# A minibinder against a DUF4325 domain-containing protein

The target is a DUF4325 domain-containing protein from Burkholderiales.

Target sequence: MISIARDFSLSPAARYRKEGPNSGQRFREELLYPPLAAGQKVIVNLDGAVGYGSSFLEEAFGGLIRSGLTLDELESRLTIESKLATYKNRVWRYIRSAAALARPRG

Starting minibinder: SEEEDAQELVLYINSLKDKNGVPLKLTKDEVDAVFDIFEHLAYAGISTKEFLKSAKTFVKENAKAGEITRKNLHEQLVKFYFEFMKKNQ

In silico complex, binder last:
């Protein structure tokens, strides 16, 4: 289980590394993508941190699709936990939106 | 409602400038972060009206003093949230 508050930051913010130290890009690249790409099941808990913006969440989770993981892989490997159900729904909406934009070209 | 209180804080912050006259004008992500903070307050049963009142004073005074700027606004709001929660248990 990855806890954003415990393992990353109480104040996750911004999309890219160049915009700040607690960006969605950094979380994805350093904590989230490696175990998922290795085929591991990953639980991400969003509780305890506050101030999530759309750019952080979309880059961290929608960015998994852009990095080459498929929607099927994420649906089988990734679990989102939050006391606020709207965050779980938002994360999956970002993933599915990214997957829709990444439609196969061939 | 917590949504009305969040919107009021957004409008208030958007009316402020830092020490050097730079507008604090919130980005979309920062607006999201304010609404997220108020959602957490409501979930915890903490008065959003009391938070709003304290947050307005906090941002205004610290922006004038140079402690809050465009670059650290999000971080400062989150720190204030945690300190407010600590005092209100």
């Amino acid at each position: 289980m990855i806890s954003i508050a415990r393992d990353f930051s109480l104040s996750p913010a911004a999309r890219y590394r160049k915009e700040g130290p607690n960006s969605g890009q950094r979380f994805r690249e350093e904590l989230l993508y490696p175990p998922l790409a290795a085929g591991q099941k990953v639980i991400v808990n969003l509780d305890g941190a506050v101030g999530y913006g759309s750019s952080f969440l979309e880059e961290a989770f929608g960015g998994l699709i852009r990095s080459g993981l498929t929607l099927d892989e994420l649906e089988s490997r990734l679990t989102i936990e939050s006391k606020l159900a709207t965050y779980k729904n938002r994360v999956w909406r970002y993933i599915r939106s990214a997957a829709a934009l990444a439609r196969p070209r061939g | 409602s917590e949504e009305e209180d969040a919107q009021e804080l957004v409008l208030y912050i958007n009316s402020l400038k830092d020490k050097n006259g730079v507008p604090l004008k919130l980005t979309k992500d920062e607006v999201d972060a304010v609404f997220d903070i108020f959602e957490h307050l409501a979930y915890a049963g903490i008065s959003t009206k009391e938070f709003l009142k304290s947050a307005k004073t906090f941002v205004k005074e610290n922006a004038k003093a140079g402690e809050i700027t465009r670059k650290n606004l999000h971080e400062q709001l989150v720190k204030f949230y945690f300190e407010f929660m600590k005092k209100n248990q």

All structures and all gains or losses in binding described here are computed predictions, untested by experiment.

## Helix 4 and the target's loops

The first candidate makes the edits His74Arg + Phe82Arg in the starting design, which serves as the reference until a better design replaces it. Both positions lie on binder helix 4. His74 rests against target Ser11 and Ala13 and hydrogen-bonds to the backbone of target Gly51, while Phe82 touches target Leu10 and Val50. The pair is predicted to be damaging. The binder cannot be placed reliably, so its new contacts are unknown. A charged arginine would seem a poor partner for leucine and valine, but either edit could be responsible.

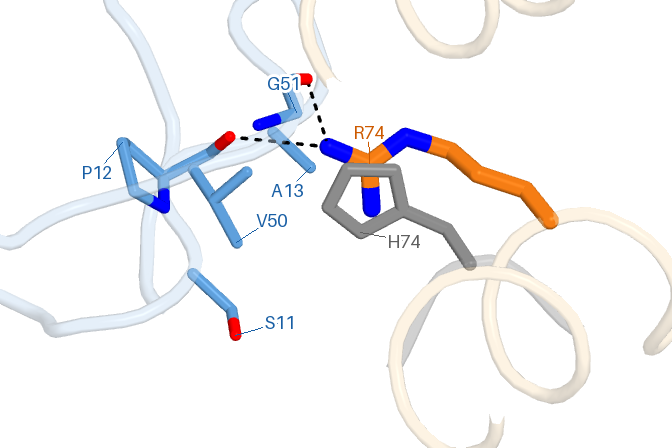
His74Arg near target Ser11, Ala13 and Gly51, with the old side chain in gray, the new one in orange and target residues in blue. Throughout, dashed lines are the polar contacts of just the one model drawn; some don't hold up in repeat predictions, and the text doesn't count them.

His74Lys changes only the histidine that meets target Ser11, Ala13 and Gly51. This too is predicted to be damaging, and the starting design remains the reference. Again no dependable binding mode emerges. A compact ring can offer a flat surface and a directed hydrogen bond at once, a combination that the long, flexible lysine and arginine probably reproduce poorly.

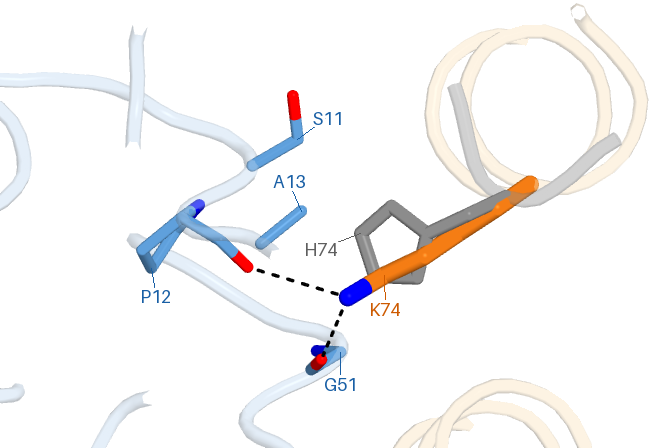
His74Lys beside target Ser11, Pro12, Ala13 and Gly51.

## Helix 2 beside target Val50, Ser54 and Leu84

Glu39Leu + His40Val alters neighbors on binder helix 2. Glu39 touches target Leu84 and hydrogen-bonds to target Thr86, and His40 lies against target Val50 and Leu84. The combination is predicted to be advantageous and becomes the reference. Leu39 keeps the Leu84 contact without the hydrogen bond, Val40 touches only Val50, and binder Ile37 now reaches Val50 as well. Nonpolar side chains plausibly suit this hydrophobic surface better than polar ones, which must shed water to cover it. How the two edits share the gain is unknown.

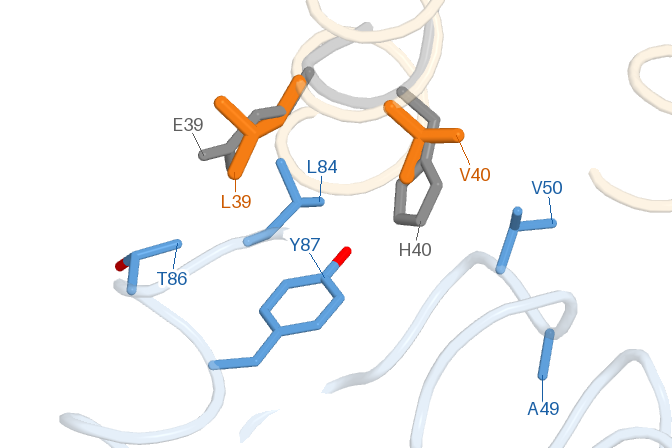
Glu39Leu + His40Val with target Val50, Leu84, Thr86 and Tyr87.

Earlier in the same helix, Asp32Glu lengthens an acidic residue that hydrogen-bonds to both the backbone and the side chain of target Ser54. The edit is predicted to be advantageous and is carried forward. Glu32 preserves those bonds and also settles against the serine. The extra methylene probably lets the carboxylate reach its partner more comfortably while adding some contact surface.

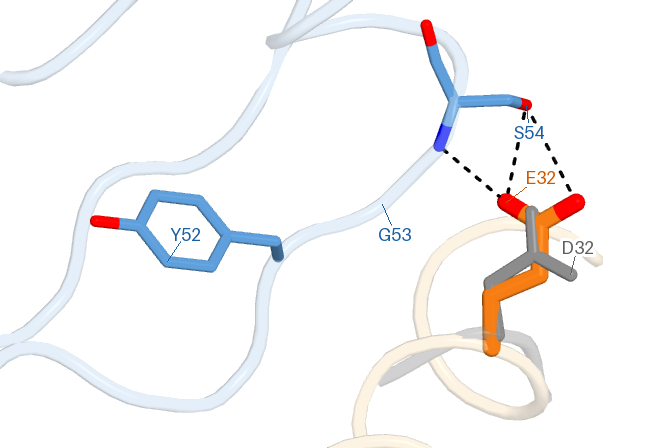
Asp32Glu next to target Tyr52, Gly53 and Ser54.

Val40Met places a longer hydrophobic side chain where valine touches target Val50. It is predicted to be strongly damaging, so Val40 stays. Methionine reaches both Val50 and Leu84 of the target, as the original histidine did, but binder Ile37 loses its contact with Val50 and binder Asp36 no longer nestles against target Tyr52. A bulky residue here may hold the neighboring part of the helix away from the target, costing more than its own added contact is worth.

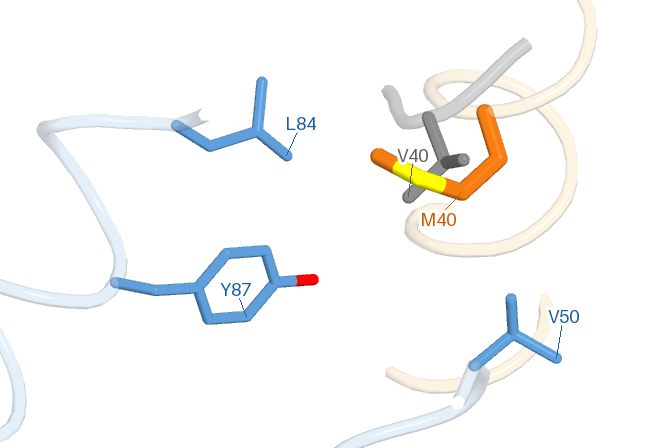
Val40Met among target Val50, Leu84 and Tyr87.

Ile37Val + Val78Ile shortens one branched side chain and lengthens another. Ile37 touches target Val50 from helix 2, and Val78 touches target Ser11 and Val50 from helix 4. The exchange is predicted to be damaging and is not kept. Val37 only grazes Val50, while Ile78 finds no new partner. Binder Asp29 also loses its packing and backbone hydrogen bond with target Ser55, and binder His74 its packing with Ser11. Redistributing bulk around Val50 may shift how both helices sit, though the edits cannot be judged separately.

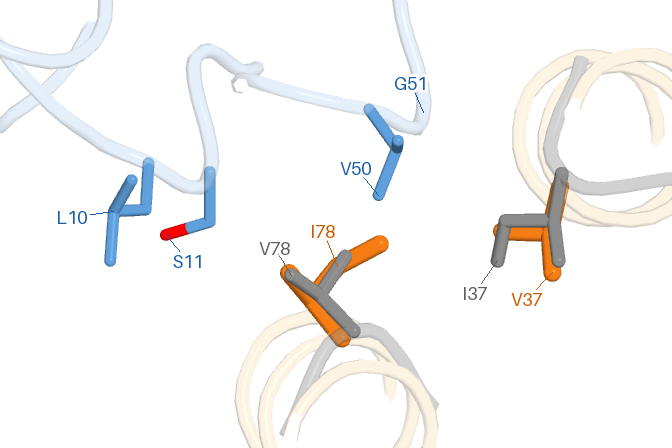
Ile37Val + Val78Ile with target Leu10, Ser11, Val50 and Gly51.

## The target segment from Gly51 to Ser54

Glu32Val substitutes a short, nonpolar side chain for the glutamate that hydrogen-bonds to target Ser54. The change is predicted to be severely damaging, and Glu32 is retained. The modelled complex is too uncertain to read contacts from. Valine's side chain cannot form hydrogen bonds, however, so the result suggests that the polar link made by either acid is an important anchor.

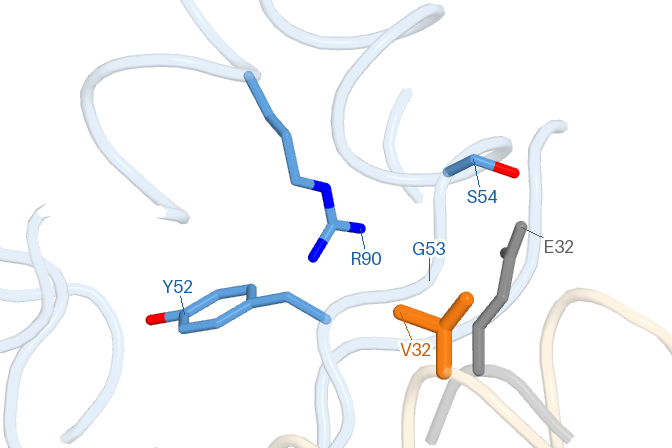
Glu32Val near target Tyr52, Gly53, Ser54 and Arg90.

Asp36Asn + Glu50Ala removes two negative charges from the binder. Asp36 hydrogen-bonds to the backbone of target Gly51 and Tyr52 and to the side chain of target Tyr87, and lies close against each. Binder Glu50, on helix 3, has no consistent contact with the target. This candidate is predicted to be strongly advantageous, and both edits enter the reference.

Asn36 keeps the aspartate's contacts except for the hydrogen bond to Tyr52. Binder Asp29 gains a hydrogen bond to the backbone of target Ser54, and binder Leu39 gains contact with Tyr87. A neutral amide may be less costly to bury here than a carboxylate. Yet Glu50Ala could contribute through helix stability or overall charge, and no candidate separates the two.

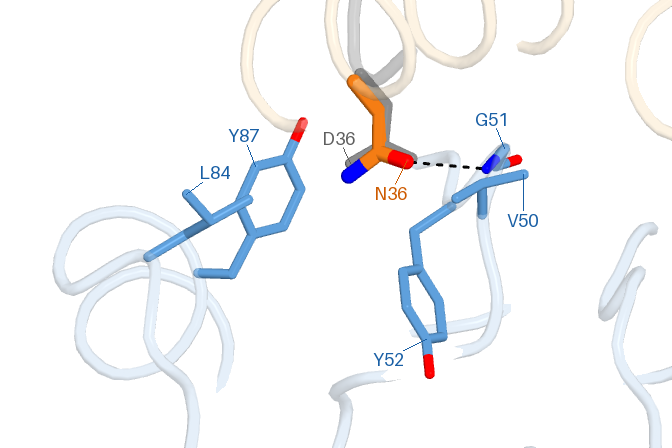
Asp36Asn surrounded by target Val50, Gly51, Tyr52, Leu84 and Tyr87.

Glu32Asp + His74Lys edits both contacting helices. Glu32 engages target Ser54, while His74 touches target Ser11 and Ala13 and, in this reference, hydrogen-bonds to Ser11 as well as the target Gly51 backbone. Together the edits are predicted to be highly damaging, leaving the reference unchanged. Asp32 keeps its hydrogen bonds but leans on target Gly53 instead of Ser54. Lys74 touches and bonds to Gly51, but gives up Ser11 and Ala13. Both edits probably contribute, since aspartate and lysine were each the less favored residue in the earlier single edits.

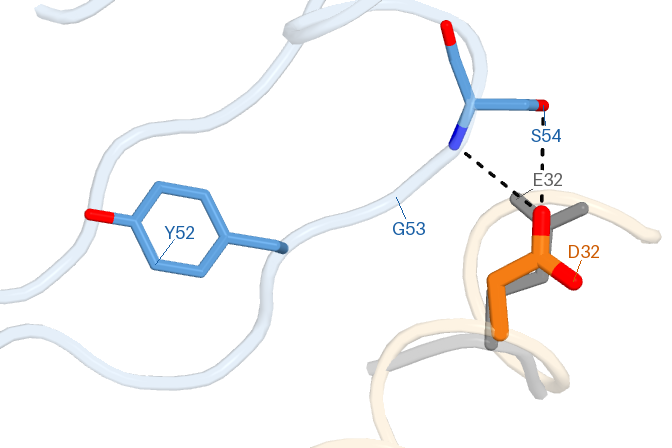
Glu32Asp alongside target Tyr52, Gly53 and Ser54.

In Ala33Val + Leu39Ala, the alanine facing target Gly51 grows, and the leucine touching target Leu84 and Tyr87 shrinks. The pair is predicted to be very damaging and is dropped. With no trustworthy bound arrangement, two explanations remain open. Valine may crowd a spot where the helix runs close to the target backbone, and alanine at position 39 may leave hydrophobic surface uncovered.

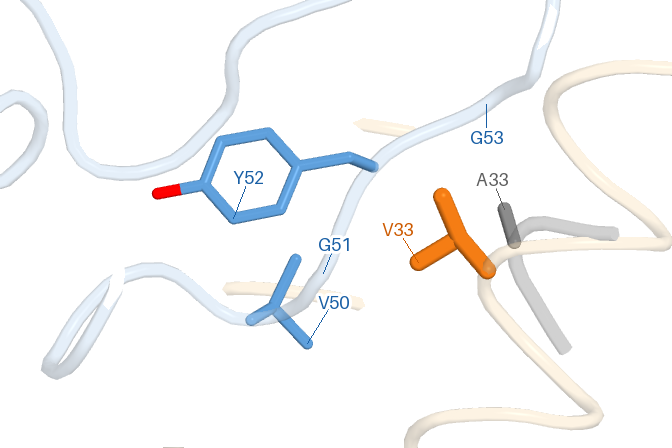
Ala33Val opposite target Val50, Gly51, Tyr52 and Gly53.

## Contacts along helix 2 and at target Leu10

Tyr43Thr + Phe82Val replaces two aromatic residues with small, branched ones. Tyr43 on helix 2 meets target Leu84, and Phe82 on helix 4 meets target Leu10 and Val50. This candidate is predicted to be strongly damaging, and neither edit is kept. Its position on the target is unresolved. The shorter side chains may fail to reach the surfaces that the rings cover, although the loss cannot be assigned to either one.

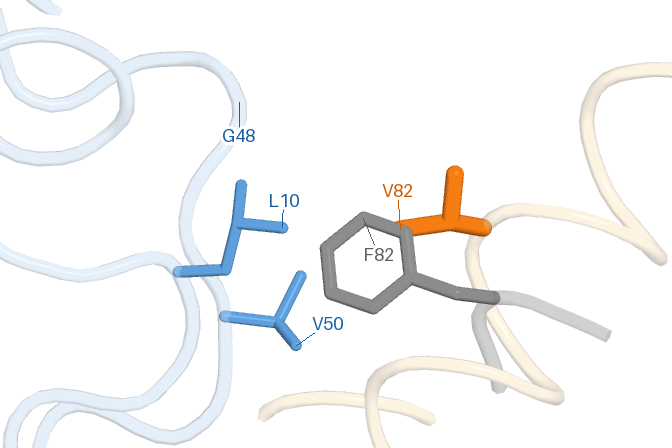
Phe82Val near target Leu10, Gly48 and Val50.

Ala33Asn + Tyr43Ile changes the residues that touch target Gly51 and Leu84, respectively. It is predicted to be severely damaging, so the reference stands. No reliable contacts are available to explain the result. Both candidates that enlarge Ala33 fare badly, which fits a shortage of room beside Gly51, but each carries a second edit that could account for the loss.

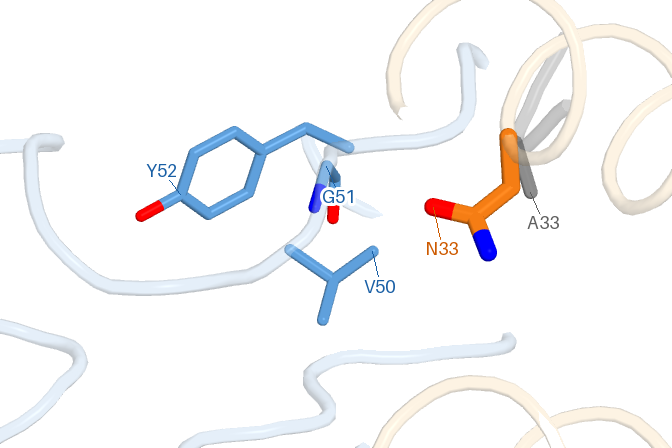
Ala33Asn beside target Val50, Gly51 and Tyr52.

Tyr43Arg changes only the tyrosine lying against target Leu84. The edit is predicted to be damaging and is not adopted. Arg43 still touches Leu84, so the contacts alone do not explain the difference. An aromatic ring may simply cover a leucine better than a flexible, charged chain does, and the nearby target Lys83 may disfavor another positive charge.

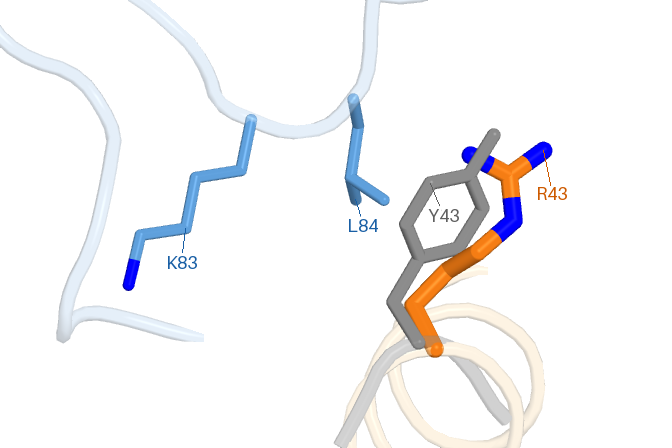
Tyr43Arg with target Lys83 and Leu84.

Asp29His + Leu39Phe introduces two rings into helix 2. Asp29 hydrogen-bonds to the backbone of target Ser54 and Ser55 and to the Ser55 side chain, and Leu39 touches target Leu84 and Tyr87. The combination is predicted to be highly damaging and is set aside. Its bound geometry is uncertain. The serines begin a target helix, where exposed backbone NH groups generally welcome a carboxylate, so histidine may be a poor substitute. Phenylalanine could also be too bulky for position 39.

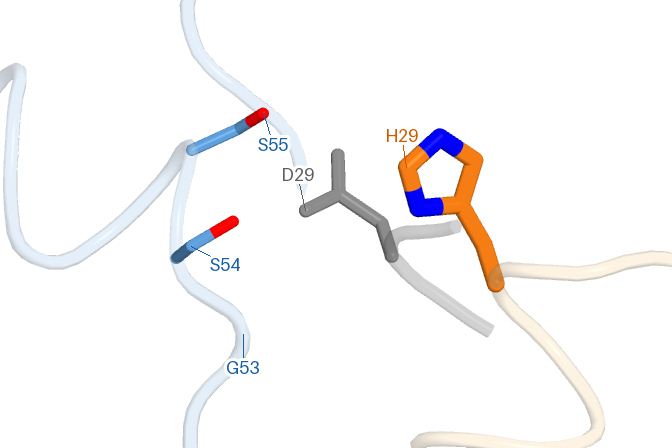
Asp29His next to target Gly53, Ser54 and Ser55.

Glu32Asp + Asn36Gln shortens the acid at target Ser54 and lengthens the amide that sits among target Gly51, Tyr52 and Tyr87. These edits are predicted to be strongly damaging and are not carried forward. Asp32 keeps its hydrogen bonds to Ser54 but loses the packing. Gln36 bonds to the backbone of target Ala49, Gly51 and Tyr52, but no longer to Tyr87. Meanwhile, binder Val40 parts from target Val50, and binder His74 from target Ala13. The longer amide may win its backbone bonds at the expense of the surrounding fit, though Asp32 probably bears part of the cost.

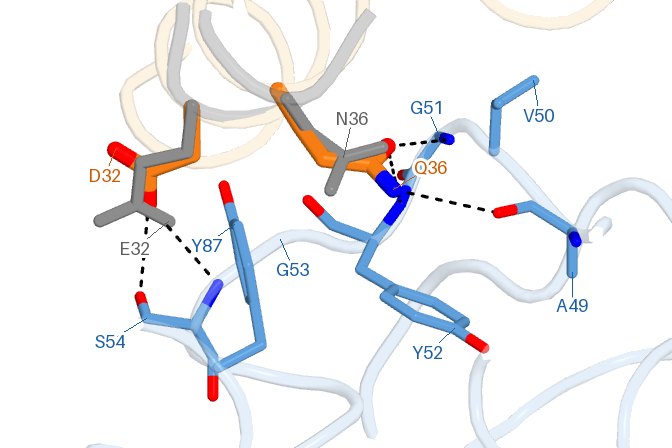
Glu32Asp + Asn36Gln with target Ala49 through Ser54 and Tyr87.

Asp29Glu + Tyr43Phe extends the acid bonded to target Ser54 and Ser55 and removes the hydroxyl from the ring touching target Leu84. The pair is predicted to be very damaging, and the reference is unchanged. The prediction does not settle on a bound structure. An extra methylene, helpful at position 32, may misplace the carboxylate at position 29, or the tyrosine hydroxyl may matter in a way that its contacts do not reveal.

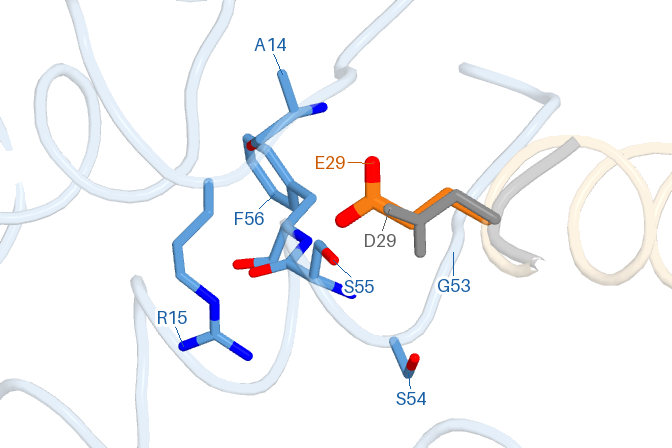
Asp29Glu, laid onto the earlier design's pose, near target Arg15, Gly53, Ser54 and Ser55.

## The interface as a whole

The best design overall carries Asp32Glu + Asp36Asn + Glu39Leu + His40Val + Glu50Ala. Relative to the start, this set is predicted to be strongly advantageous, and the interface is modelled with confidence.

Final minibinder: SEEEDAQELVLYINSLKDKNGVPLKLTKDEVEAVFNIFLVLAYAGISTKAFLKSAKTFVKENAKAGEITRKNLHEQLVKFYFEFMKKNQ

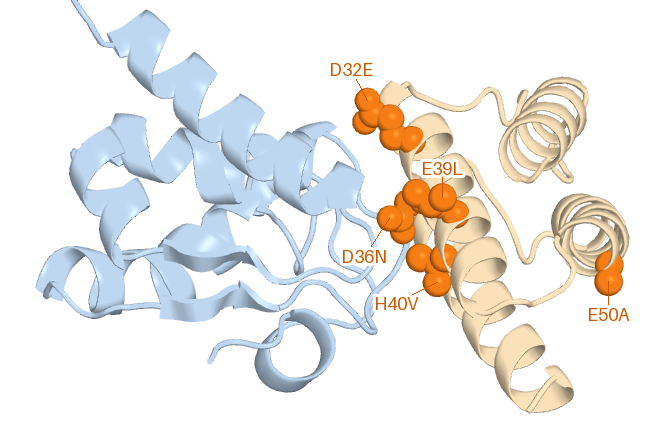
The whole final complex, with the target in pale blue, the binder in pale orange and the side chains that differ from the start as orange spheres.

The predictions favor a binder that meets the target segment from Gly51 to Ser55 with polar side chains of closely matched length. On helix 2, this means glutamate at position 32 for target Ser54 and, on the evidence of paired edits, aspartate at 29 for the start of the target helix and asparagine at 36 for target Gly51 and Tyr87. Between them, position 33 appears best kept as small as alanine.

Around target Val50 and Leu84, the predictions favor fitted hydrophobic contact. Binder Ile37, Val40, Val78, Tyr81 and Phe82 gather around Val50, although Tyr81 is never varied. Binder Leu39 and the aromatic Tyr43 cover Leu84. Histidine is preferred at binder position 74, where it bridges the target loops bearing Ser11 and Gly51.

The edits most clearly disfavored are a nonpolar valine at 32, a long methionine at 40, and flexible, positively charged side chains at 43 and 74. Paired edits also caution against enlarging residues 29, 33 or 36 and against removing the ring at 82. A side chain that reaches more target residues is not expected to improve binding if its neighbors lose their fit.